Mutations at the interface between an antibody Fv and a DUF2007 domain-containing protein

The target is a DUF2007 domain-containing protein from a candidate division KSB1 bacterium, possibly a single domain of it: MRQKQVVVGKFDNAFEAEIAKGHLAAAGIDASILKDDGGGMFPSLQQTAGVQLVVAETQEKEARAILQEKSILT

The starting binder is an antibody Fv with heavy and light variable domains: VH: EVQLVESGGGLVQPGGSLRLSCAASGFTLGIYFLHWVRQAPGQGLEWVAYIFPPLGTTSYADSVKGRFTISADTSKNTAYLQMNSLRAEDTAVYYCARLGFDLGRIRAPLTFDYWGQGTLVTVSS VL: DIQMTQSPSSLSASVGDRVTITCRASQSISNLFAWYQQKPGKAPKLLIYSVSNLQSGVPSRFSGSRSGTDFTLTISSLQPEDFATYYCQQLDDDTRRATFGQGTKVEIK

This is the structural model for those sequences.
């Protein structure tokens, strides 16, 4: 059964999104990076749309808490 | 104190193998991109590889792809560079470097903020 | 493959001189771009990140700028401790790969 996915973070580049995904993975949360490929053809679109990190809706609260804690710990 | 300490360099024959270690202290290596960058004597900096331990993702420079393998043991806070089929042009000081990050938009982003002292690899018959 | 071409490869200058070093990317790149200083026998030291932001502890005589694919490091008034080799570096957002320029050696005249 596929769950609804929700955005839990928006980042300026794929590196930051991957770091965030890695922190969620360490806590057992499966996340996906959605990159607006308009940046590859239209760099201004990537700057506007950013890079999104999504999780299952059921993990949204935990994911947001972990991403908040990571910012504090660094 | 954030520190990176490389070890395992030495003299090796062409076609030989060597394993470098990068021991991290003062931070959790398992949540950072960790890179190897090398510098041949009298030459510039050349990026070699990275690992991102949380996801196990890696990438390699074309000059070493298929011969070098980067890995990490997060329980030891240590990264490794296994170098096989070594050539004379692999002679260099090998640095490990952390890719620093800050999720704030105006802070010091994605740059090599801490480097080790380097370890010398000499490939010579 | 993104290549970073630095110019000049070396220069001689006197204390107090204004020094400009240029790095050209072979294609359009993001602002994940940095300048490093390296002295003999030492690891590189970060000077400028994200094109124009000064790293903590780096003197304000250093500055960085960008025009298209051309990136510039400027030292407004060269000091004795600034004689070193300088490298530009880009980080490719798509491949996660880094590329350095070949370096610029700044020598005392």
């Amino acid at each position: 059964m596929r769950q609804k996915q929700v955005v839990v973070g928006k980042f300026d580049n794929a590196f930051e999104a991957e770091i965030a995904k890695g922190h969620l993975a360490a806590a057992g949360i499966d996340a996906s990076i959605l990159k607006d490929d308009g940046g590859g053809m239209f760099p201004s679109l990537q700057q506007t749309a950013g890079v999104q990190l999504v999780v299952a809706e059921t993990q949204e609260k935990e994911a947001r808490a972990i991403l908040q804690e990571k910012s504090i710990l660094t | 104190e954030v520190q990176l300490v490389e070890s395992g360099g030495g003299l090796v024959q062409p076609g030989g193998s060597l394993r470098l270690s990068c021991a991290a202290s003062g931070f959790t290596l398992g949540i950072y991109f960790l890179h190897w960058v090398r510098q041949a004597p009298g030459q510039g900096l050349e990026w070699v590889a990275y690992i991102f331990p949380p996801l196990g993702t890696t990438s390699y420079a074309d000059s070493v792809k298929g011969r070098f393998t980067i890995s990490a043991d997060t329980s030891k806070n240590t990264a490794y560079l296994q170098m096989n089929s070594l050539r004379a042009e692999d002679t260099a000081v090998y640095y490990c470097a952390r890719l620093g990050f800050d999720l704030g938009r105006i802070r010091a982003p994605l740059t090599f903020d801490y480097w080790g002292q380097g370890t010398l690899v000499t490939v010579s018959s | 493959d993104i290549q970073m071409t630095q110019s000049p490869s070396s220069l001689s200058a006197s204390v107090g001189d204004r020094v400009t070093i240029t790095c050209r990317a072979s294609q359009s790149i993001s602002n994940l771009f940095a300048w490093y200083q390296q002295k003999p026998g030492k690891a590189p030291k970060l000077l400028i990140y994200s094109v124009s932001n000064l790293q903590s502890g780096v003197p304000s005589r250093f500055s960085g700028s960008r025009s298209g694919t051309d990136f510039t490091l400027t030292i407004s008034s060269l000091q004795p401790e600034d004689f070193a080799t300088y490298y530009c570096q880009q980080l490719d957002d798509d491949t996660r790969r880094a590329t350095f320029g070949q370096g610029t050696k700044v020598e005392i005249k």

The site centres on a helical stretch of the target. The starting Fv covers target Phe15, Glu18 and Ile19, reaching Asn13 and Ala14 with its light chain and Lys21, Gly22 and His23 with its heavy chain. Binder residues are labelled heavy or light and numbered sequentially along each chain, not by an antibody scheme. All structures and binding changes described here are computed by a model, and none is measured. Each variant is built on the running best, which is initially the starting design.

1. Relative to the running best, heavy p.Pro54Val is predicted to favor complex formation strongly. Proline at this CDR-H2 position touches only target Gly22, whereas valine also reaches Ala26, and heavy Leu103 gains a contact with target Lys70. Glycine and alanine leave a shallow patch on the helix that a small branched side chain can plausibly cover, and removing proline may also let the loop settle differently. This variant becomes the running best.

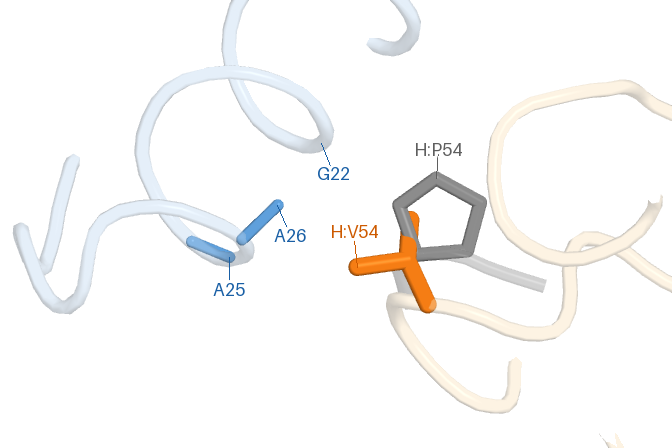
Heavy p.Pro54Val beside target Gly22, Ala25 and Ala26, with the old side chain in gray, the new one in orange and target residues in blue. Here and below, any dashes link polar atoms that lie close in one sampled model; the description keeps to bonds found in a majority of the models.

2. The heavy p.Phe33Val/light p.Ile29Tyr variant is predicted to be a much weaker binder than the running best. Heavy Phe33, in CDR-H1, spans target Phe15, Glu18 and Ile19, and the shorter valine misses Glu18. Heavy Val54 gains target Ala25, but heavy Leu110 loses target Phe15 and light Leu32 loses target Asn13. Removing the ring probably leaves a gap at the centre of the interface. Light position 29 makes no stable target contact with either side chain, although an indirect effect on its loop remains possible. Neither mutation is kept.

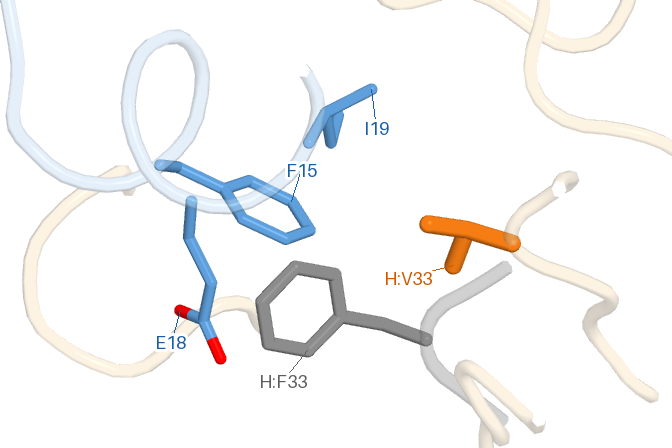
Heavy p.Phe33Val with target Phe15, Glu18 and Ile19.

3. Heavy p.Phe101Tyr/light p.Arg96Lys, within the binding region, favors binding in the model. In CDR-H3, tyrosine still rests on target Ile19 and adds a hydrogen bond to His23. In CDR-L3, lysine retains arginine's contacts with target Ala14 and Phe15 and its salt bridge to Glu18, and now also packs against that glutamate. Heavy Leu103 leaves target Lys70. Both mutations preserve the existing chemistry while adding an interaction, so either could account for the gain. Both are carried forward.

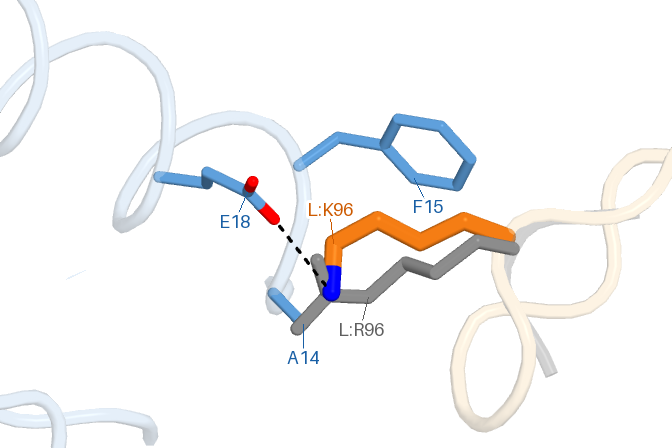
Light p.Arg96Lys with target Ala14, Phe15 and Glu18.

4. Relative to the running best, heavy p.Tyr101Asn/light p.Asp94Glu is expected to make the Fv a poorer binder. Asparagine still touches target Ile19 but forms no hydrogen bond to His23, and the longer glutamate in CDR-L3 loses aspartate's salt bridge to target Lys35. Heavy Ile31 also leaves target His23, and light Leu32 leaves target Asn13 and Phe15. New contacts from heavy Val54, Leu103 and Leu110 apparently fail to compensate. The cost cannot be divided between the two mutations, and both are dropped.

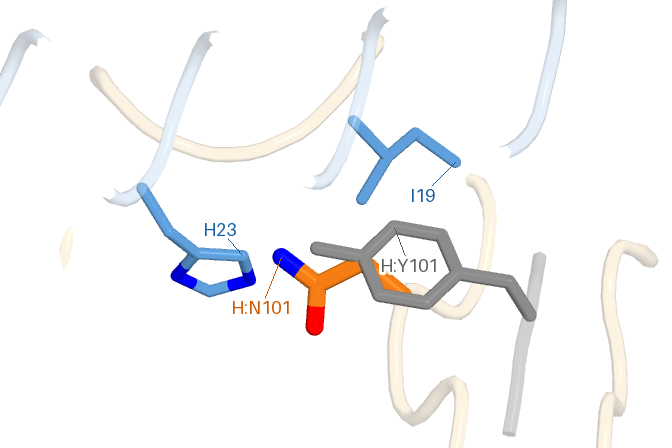
Heavy p.Tyr101Asn with target Ile19 and His23.

5. Heavy p.Tyr101Ile/light p.Leu32Gln is predicted to disfavor complex formation strongly. Isoleucine keeps the contact with target Ile19 but cannot hydrogen-bond to His23, which heavy Ile31 again loses. In CDR-L1, leucine lies against target Asn13 and Phe15, while glutamine only grazes Asn13. Together with the previous variant, this suggests that a ring at heavy 101 helps hold the neighbouring loop against the helix, though the loss of nonpolar packing at light 32 could matter as much. The running best is unchanged.

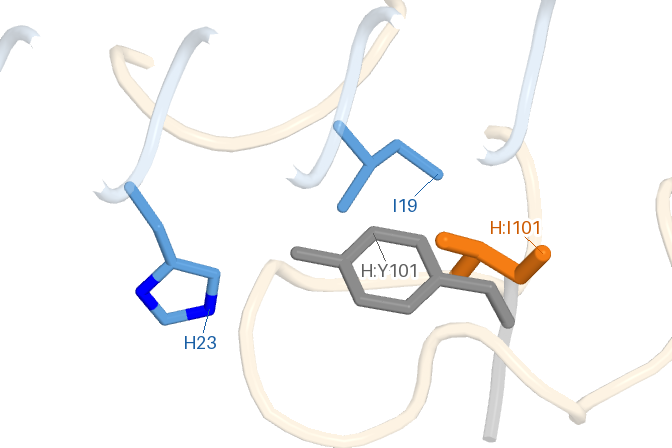
Heavy p.Tyr101Ile with target Ile19 and His23.

6. The heavy p.Ile31Leu/p.Phe52Leu variant is about the same as the running best in predicted binding. Leucine at heavy 31 meets target His23 as isoleucine does. At heavy 52, in CDR-H2, leucine keeps target Glu18 but gives up the ring's contacts with Ile19 and Gly22. The contacts do not explain why this loss carries no evident cost. Neither mutation is adopted.

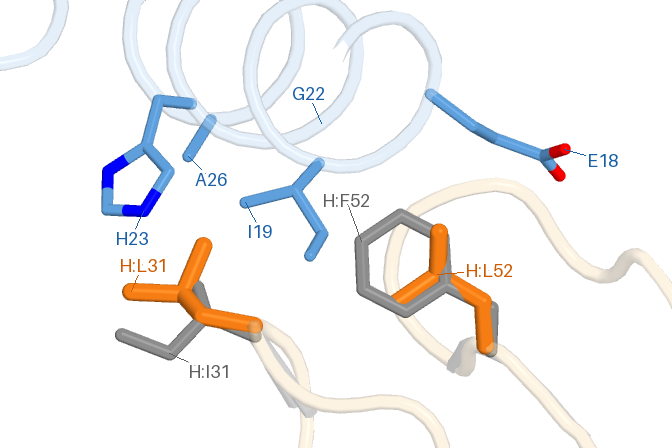
Heavy p.Ile31Leu/p.Phe52Leu with target Glu18, Ile19, Gly22 and His23.

7. Heavy p.Leu103Phe/p.Gly104Glu, in CDR-H3, has an essentially neutral influence on modelled binding. Leucine touches target Ile72, and phenylalanine extends this to Phe11, Glu16 and Ile19. Glutamate packs against target Ser71, which glycine only brushes, and light Asp93 gains a hydrogen bond to the backbone of target Phe15. The larger footprint may be offset by the cost of replacing a flexible glycine or of bringing a charge to the interface. The pair is set aside.

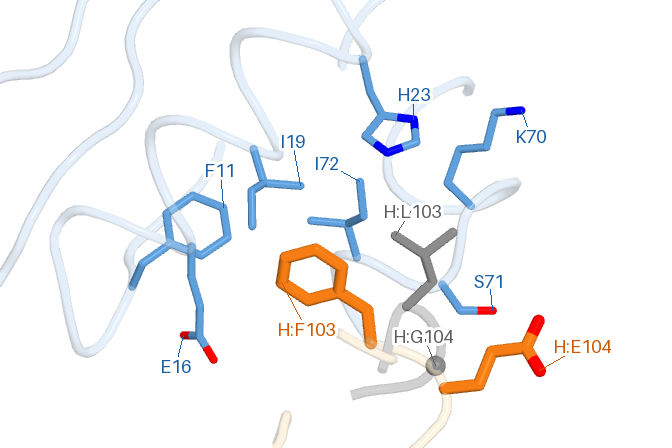
Heavy p.Leu103Phe/p.Gly104Glu with target Phe11, Glu16, Ile19, Ser71 and Ile72.

8. Relative to the running best, heavy p.Thr57Asp gives a roughly equivalent predicted binder. Threonine in CDR-H2 hydrogen-bonds to target Glu18, while aspartate lies against it and places two negative charges close together. Light Asp93 and Lys96 also lose their packing against target Ala14. Such changes would ordinarily be unfavorable, but the nearby positive charge of light Lys96 may soften the repulsion. The mutation is not adopted from this variant.

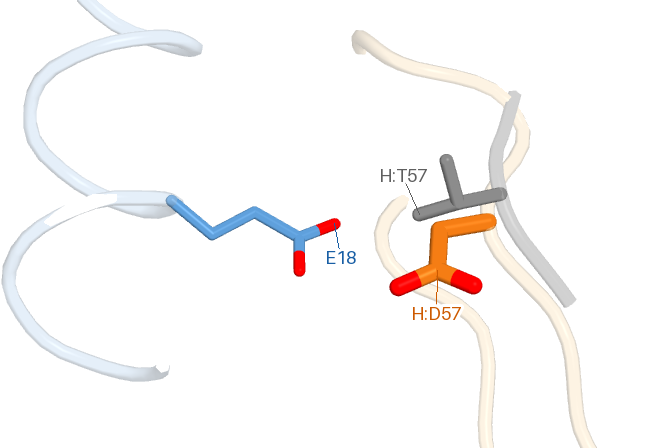
Heavy p.Thr57Asp with target Glu18.

9. Heavy p.Ile31Met/p.Leu55Ile seems, in the model, to leave complex formation largely unaffected. Methionine in CDR-H1 simply takes over the contact with target His23. Isoleucine in CDR-H2 stays on target Lys21 and Gly22 but loses leucine's contact with Glu18. Both positions appear to accept a different aliphatic side chain of similar size, and the running best stands.

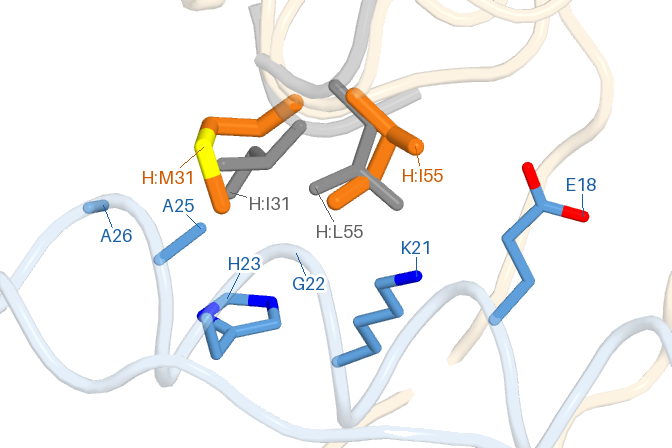
Heavy p.Ile31Met/p.Leu55Ile with target Glu18, Lys21, Gly22 and His23.

10. The heavy p.Ile31Phe/p.Thr57Asp/p.Ala108Ser variant is predicted to be a stronger binder than the running best. Phenylalanine extends the contact at heavy 31 from target His23 to Gly22 and Ala26. Asp57 again trades a hydrogen bond for a like-charge approach to target Glu18, and heavy 108, in CDR-H3, only skims target Glu16 as either alanine or serine. Heavy Leu103 gains target Glu16 and Ile19 and a backbone-to-backbone hydrogen bond with Leu73. Meanwhile, heavy Val54 loses target Ala26, heavy Tyr101 loses its bond to target His23, and light Asp93 loses packing against target Ala14. Since Asp57 alone is neutral, a flat ring covering the shallow helix surface is a plausible source of the gain, but no variant isolates it. All three mutations are carried forward.

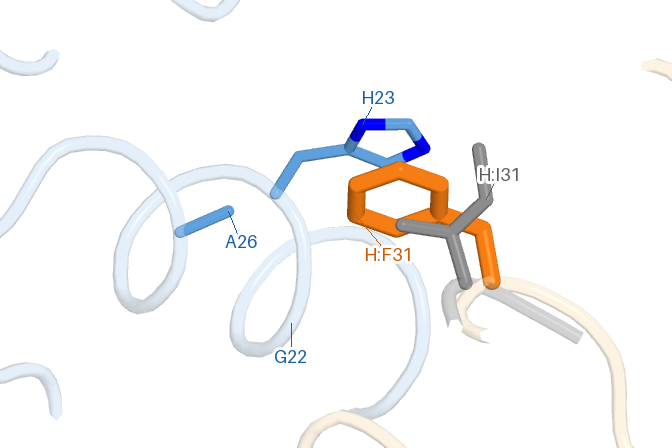
Heavy p.Ile31Phe with target Gly22, His23 and Ala26.

11. Light p.Leu32Met has a neutral influence on predicted binding. Methionine reproduces leucine's contacts with target Asn13 and Phe15, which suggests that a nonpolar side chain of about this size is sufficient here. Leucine is retained.

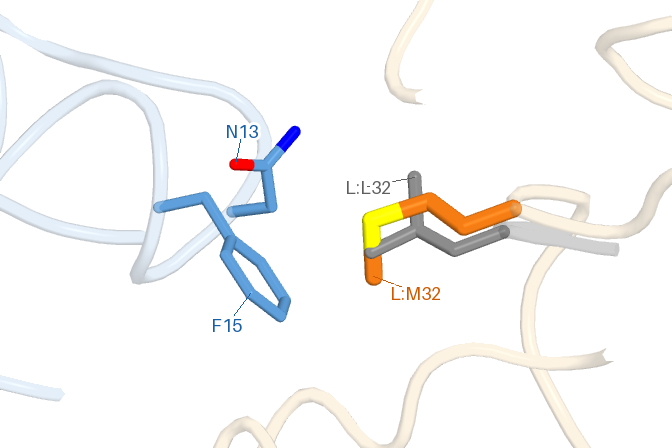
Light p.Leu32Met with target Asn13 and Phe15.

12. Relative to the running best, heavy p.Leu55Phe/light p.Leu32Asn/light p.Asp93Thr is expected to make the Fv a far poorer binder. Phenylalanine adds target Ala25 to leucine's contacts with Glu18, Lys21 and Gly22, but heavy Val54 loses Gly22 and heavy Leu103 loses its backbone bond to target Leu73. Asparagine at light 32, like glutamine earlier, leaves target Phe15 and scarcely meets Asn13. Threonine at light 93, in CDR-L3, keeps target Asn13 and gains Phe15, but loses the hydrogen bond to the backbone of Ala14. Heavy Ser108 and light Lys96 gain target Glu16 and Ala14, respectively. Any of the three mutations could contribute to the decline, and none is kept.

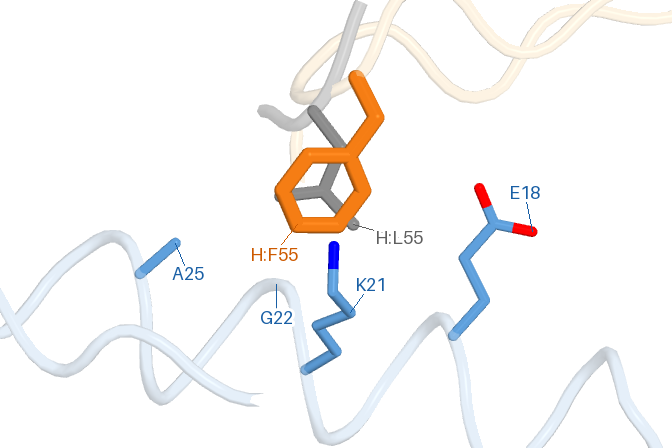
Heavy p.Leu55Phe with target Glu18, Lys21, Gly22 and Ala25.

13. Heavy p.Leu55Tyr is predicted to disfavor complex formation strongly. Tyrosine keeps target Lys21 and Gly22, reaches Ala25 and hydrogen-bonds to the backbone of Lys21, but it leaves Glu18. That glutamate also loses its contact with heavy Asp57 and its salt bridge with light Lys96, and the backbone bond between heavy Leu103 and target Leu73 again disappears. This single mutation suggests that a ring at heavy 55 shifts the Fv enough to break distant interactions, a reading consistent with the phenylalanine variant and the tolerance of isoleucine. Leucine stays.

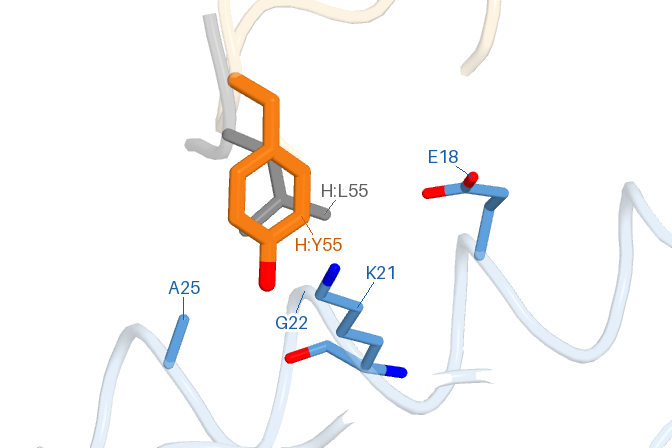
Heavy p.Leu55Tyr with target Glu18, Lys21, Gly22 and Ala25.

14. The heavy p.Leu110Val/light p.Leu91Phe/light p.Asp94Ser variant differs little from the running best in computed binding. Valine in CDR-H3 keeps target Phe15 and adds Glu16, while phenylalanine in CDR-L3 meets Phe15 as leucine does. Light 94 is by now only marginally in contact with target Lys35, so serine has no salt bridge to break. Light Asp93 and Lys96 regain packing against target Ala14. The pocket around Phe15 seems to tolerate these exchanges among nonpolar residues, but they are not adopted.

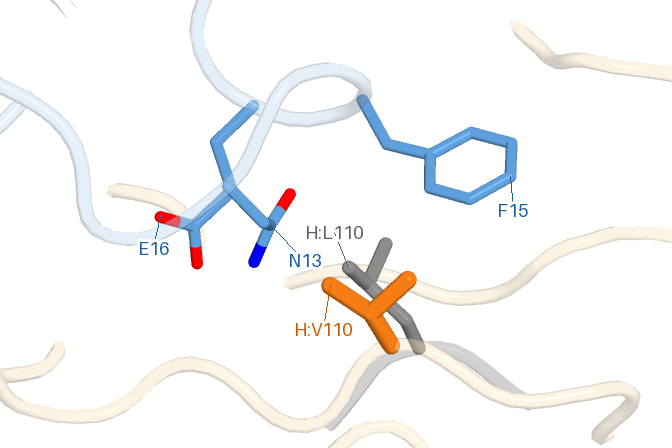
Heavy p.Leu110Val with target Asn13, Phe15 and Glu16.

15. Heavy p.Phe33Lys/p.Val54Ser/p.Leu110Asn strongly disfavors binding in the model. The variant cannot be placed reliably on the target, so its contacts are unknown. In the running best, heavy Phe33 covers target Phe15, Glu18 and Ile19, heavy Val54 covers target Gly22, and heavy Leu110 meets target Phe15. Making all three polar or charged probably removes much of the hydrophobic surface that seats the Fv. The mutations are discarded.

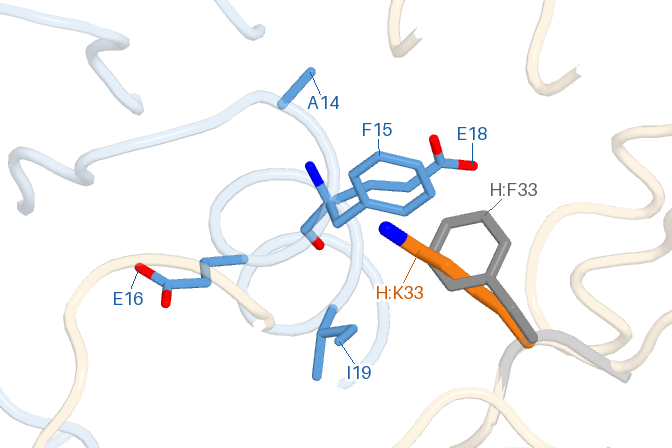
Heavy p.Phe33Lys, with the variant laid onto the earlier design's pose, near target Phe15, Glu18 and Ile19.

The best design overall is variant 10, which carries heavy p.Ile31Phe/p.Pro54Val/p.Thr57Asp/p.Phe101Tyr/p.Ala108Ser and light p.Arg96Lys. It is predicted to bind far better than the starting design, and its interface is modelled with confidence.

Its sequence is: VH: EVQLVESGGGLVQPGGSLRLSCAASGFTLGFYFLHWVRQAPGQGLEWVAYIFPVLGDTSYADSVKGRFTISADTSKNTAYLQMNSLRAEDTAVYYCARLGYDLGRIRSPLTFDYWGQGTLVTVSS VL: DIQMTQSPSSLSASVGDRVTITCRASQSISNLFAWYQQKPGKAPKLLIYSVSNLQSGVPSRFSGSRSGTDFTLTISSLQPEDFATYYCQQLDDDTKRATFGQGTKVEIK

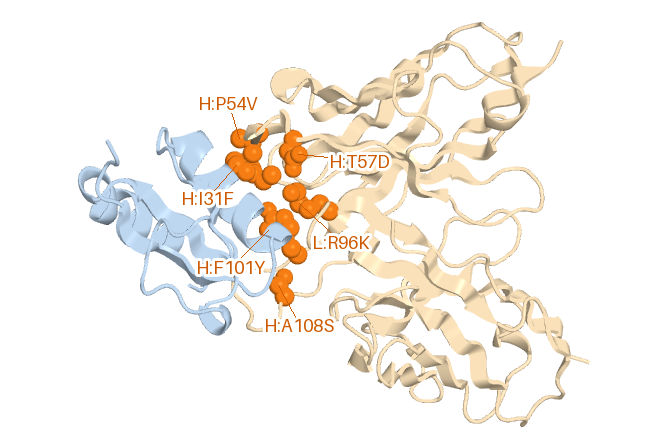
The final complex, with the target in pale blue, the binder in pale orange and side chains that differ from the start as orange spheres.

For this target, the predictions favor a largely nonpolar surface wrapped around the helix. Target Phe15 is enclosed by heavy Phe33, Leu99 and Leu110 and light Leu32 and Leu91, and target Ile19 by heavy Phe33, Phe52, Tyr101 and Leu103. Rings appear preferable at heavy 33 and 101, while heavy 52 and 110 and light 32 and 91 tolerate the nonpolar alternatives tried. The shallow patch around target Gly22, His23 and Ala26 suits valine at heavy 54, probably a ring at heavy 31, and an aliphatic residue at heavy 55.

The favored design also pairs a positive charge at light 96 with target Glu18, bonds light Asp93 to the backbone of target Ala14, and joins the backbone of heavy 103 and 104 to target Leu73 and Ser71. The predictions argue against tyrosine at heavy 55 and, less directly because other mutations accompany them, against phenylalanine there, smaller side chains at heavy 33 or 101, and polar replacements around target Phe15. Additional contacts alone do not ensure better predicted binding, particularly when they displace interactions elsewhere along the site.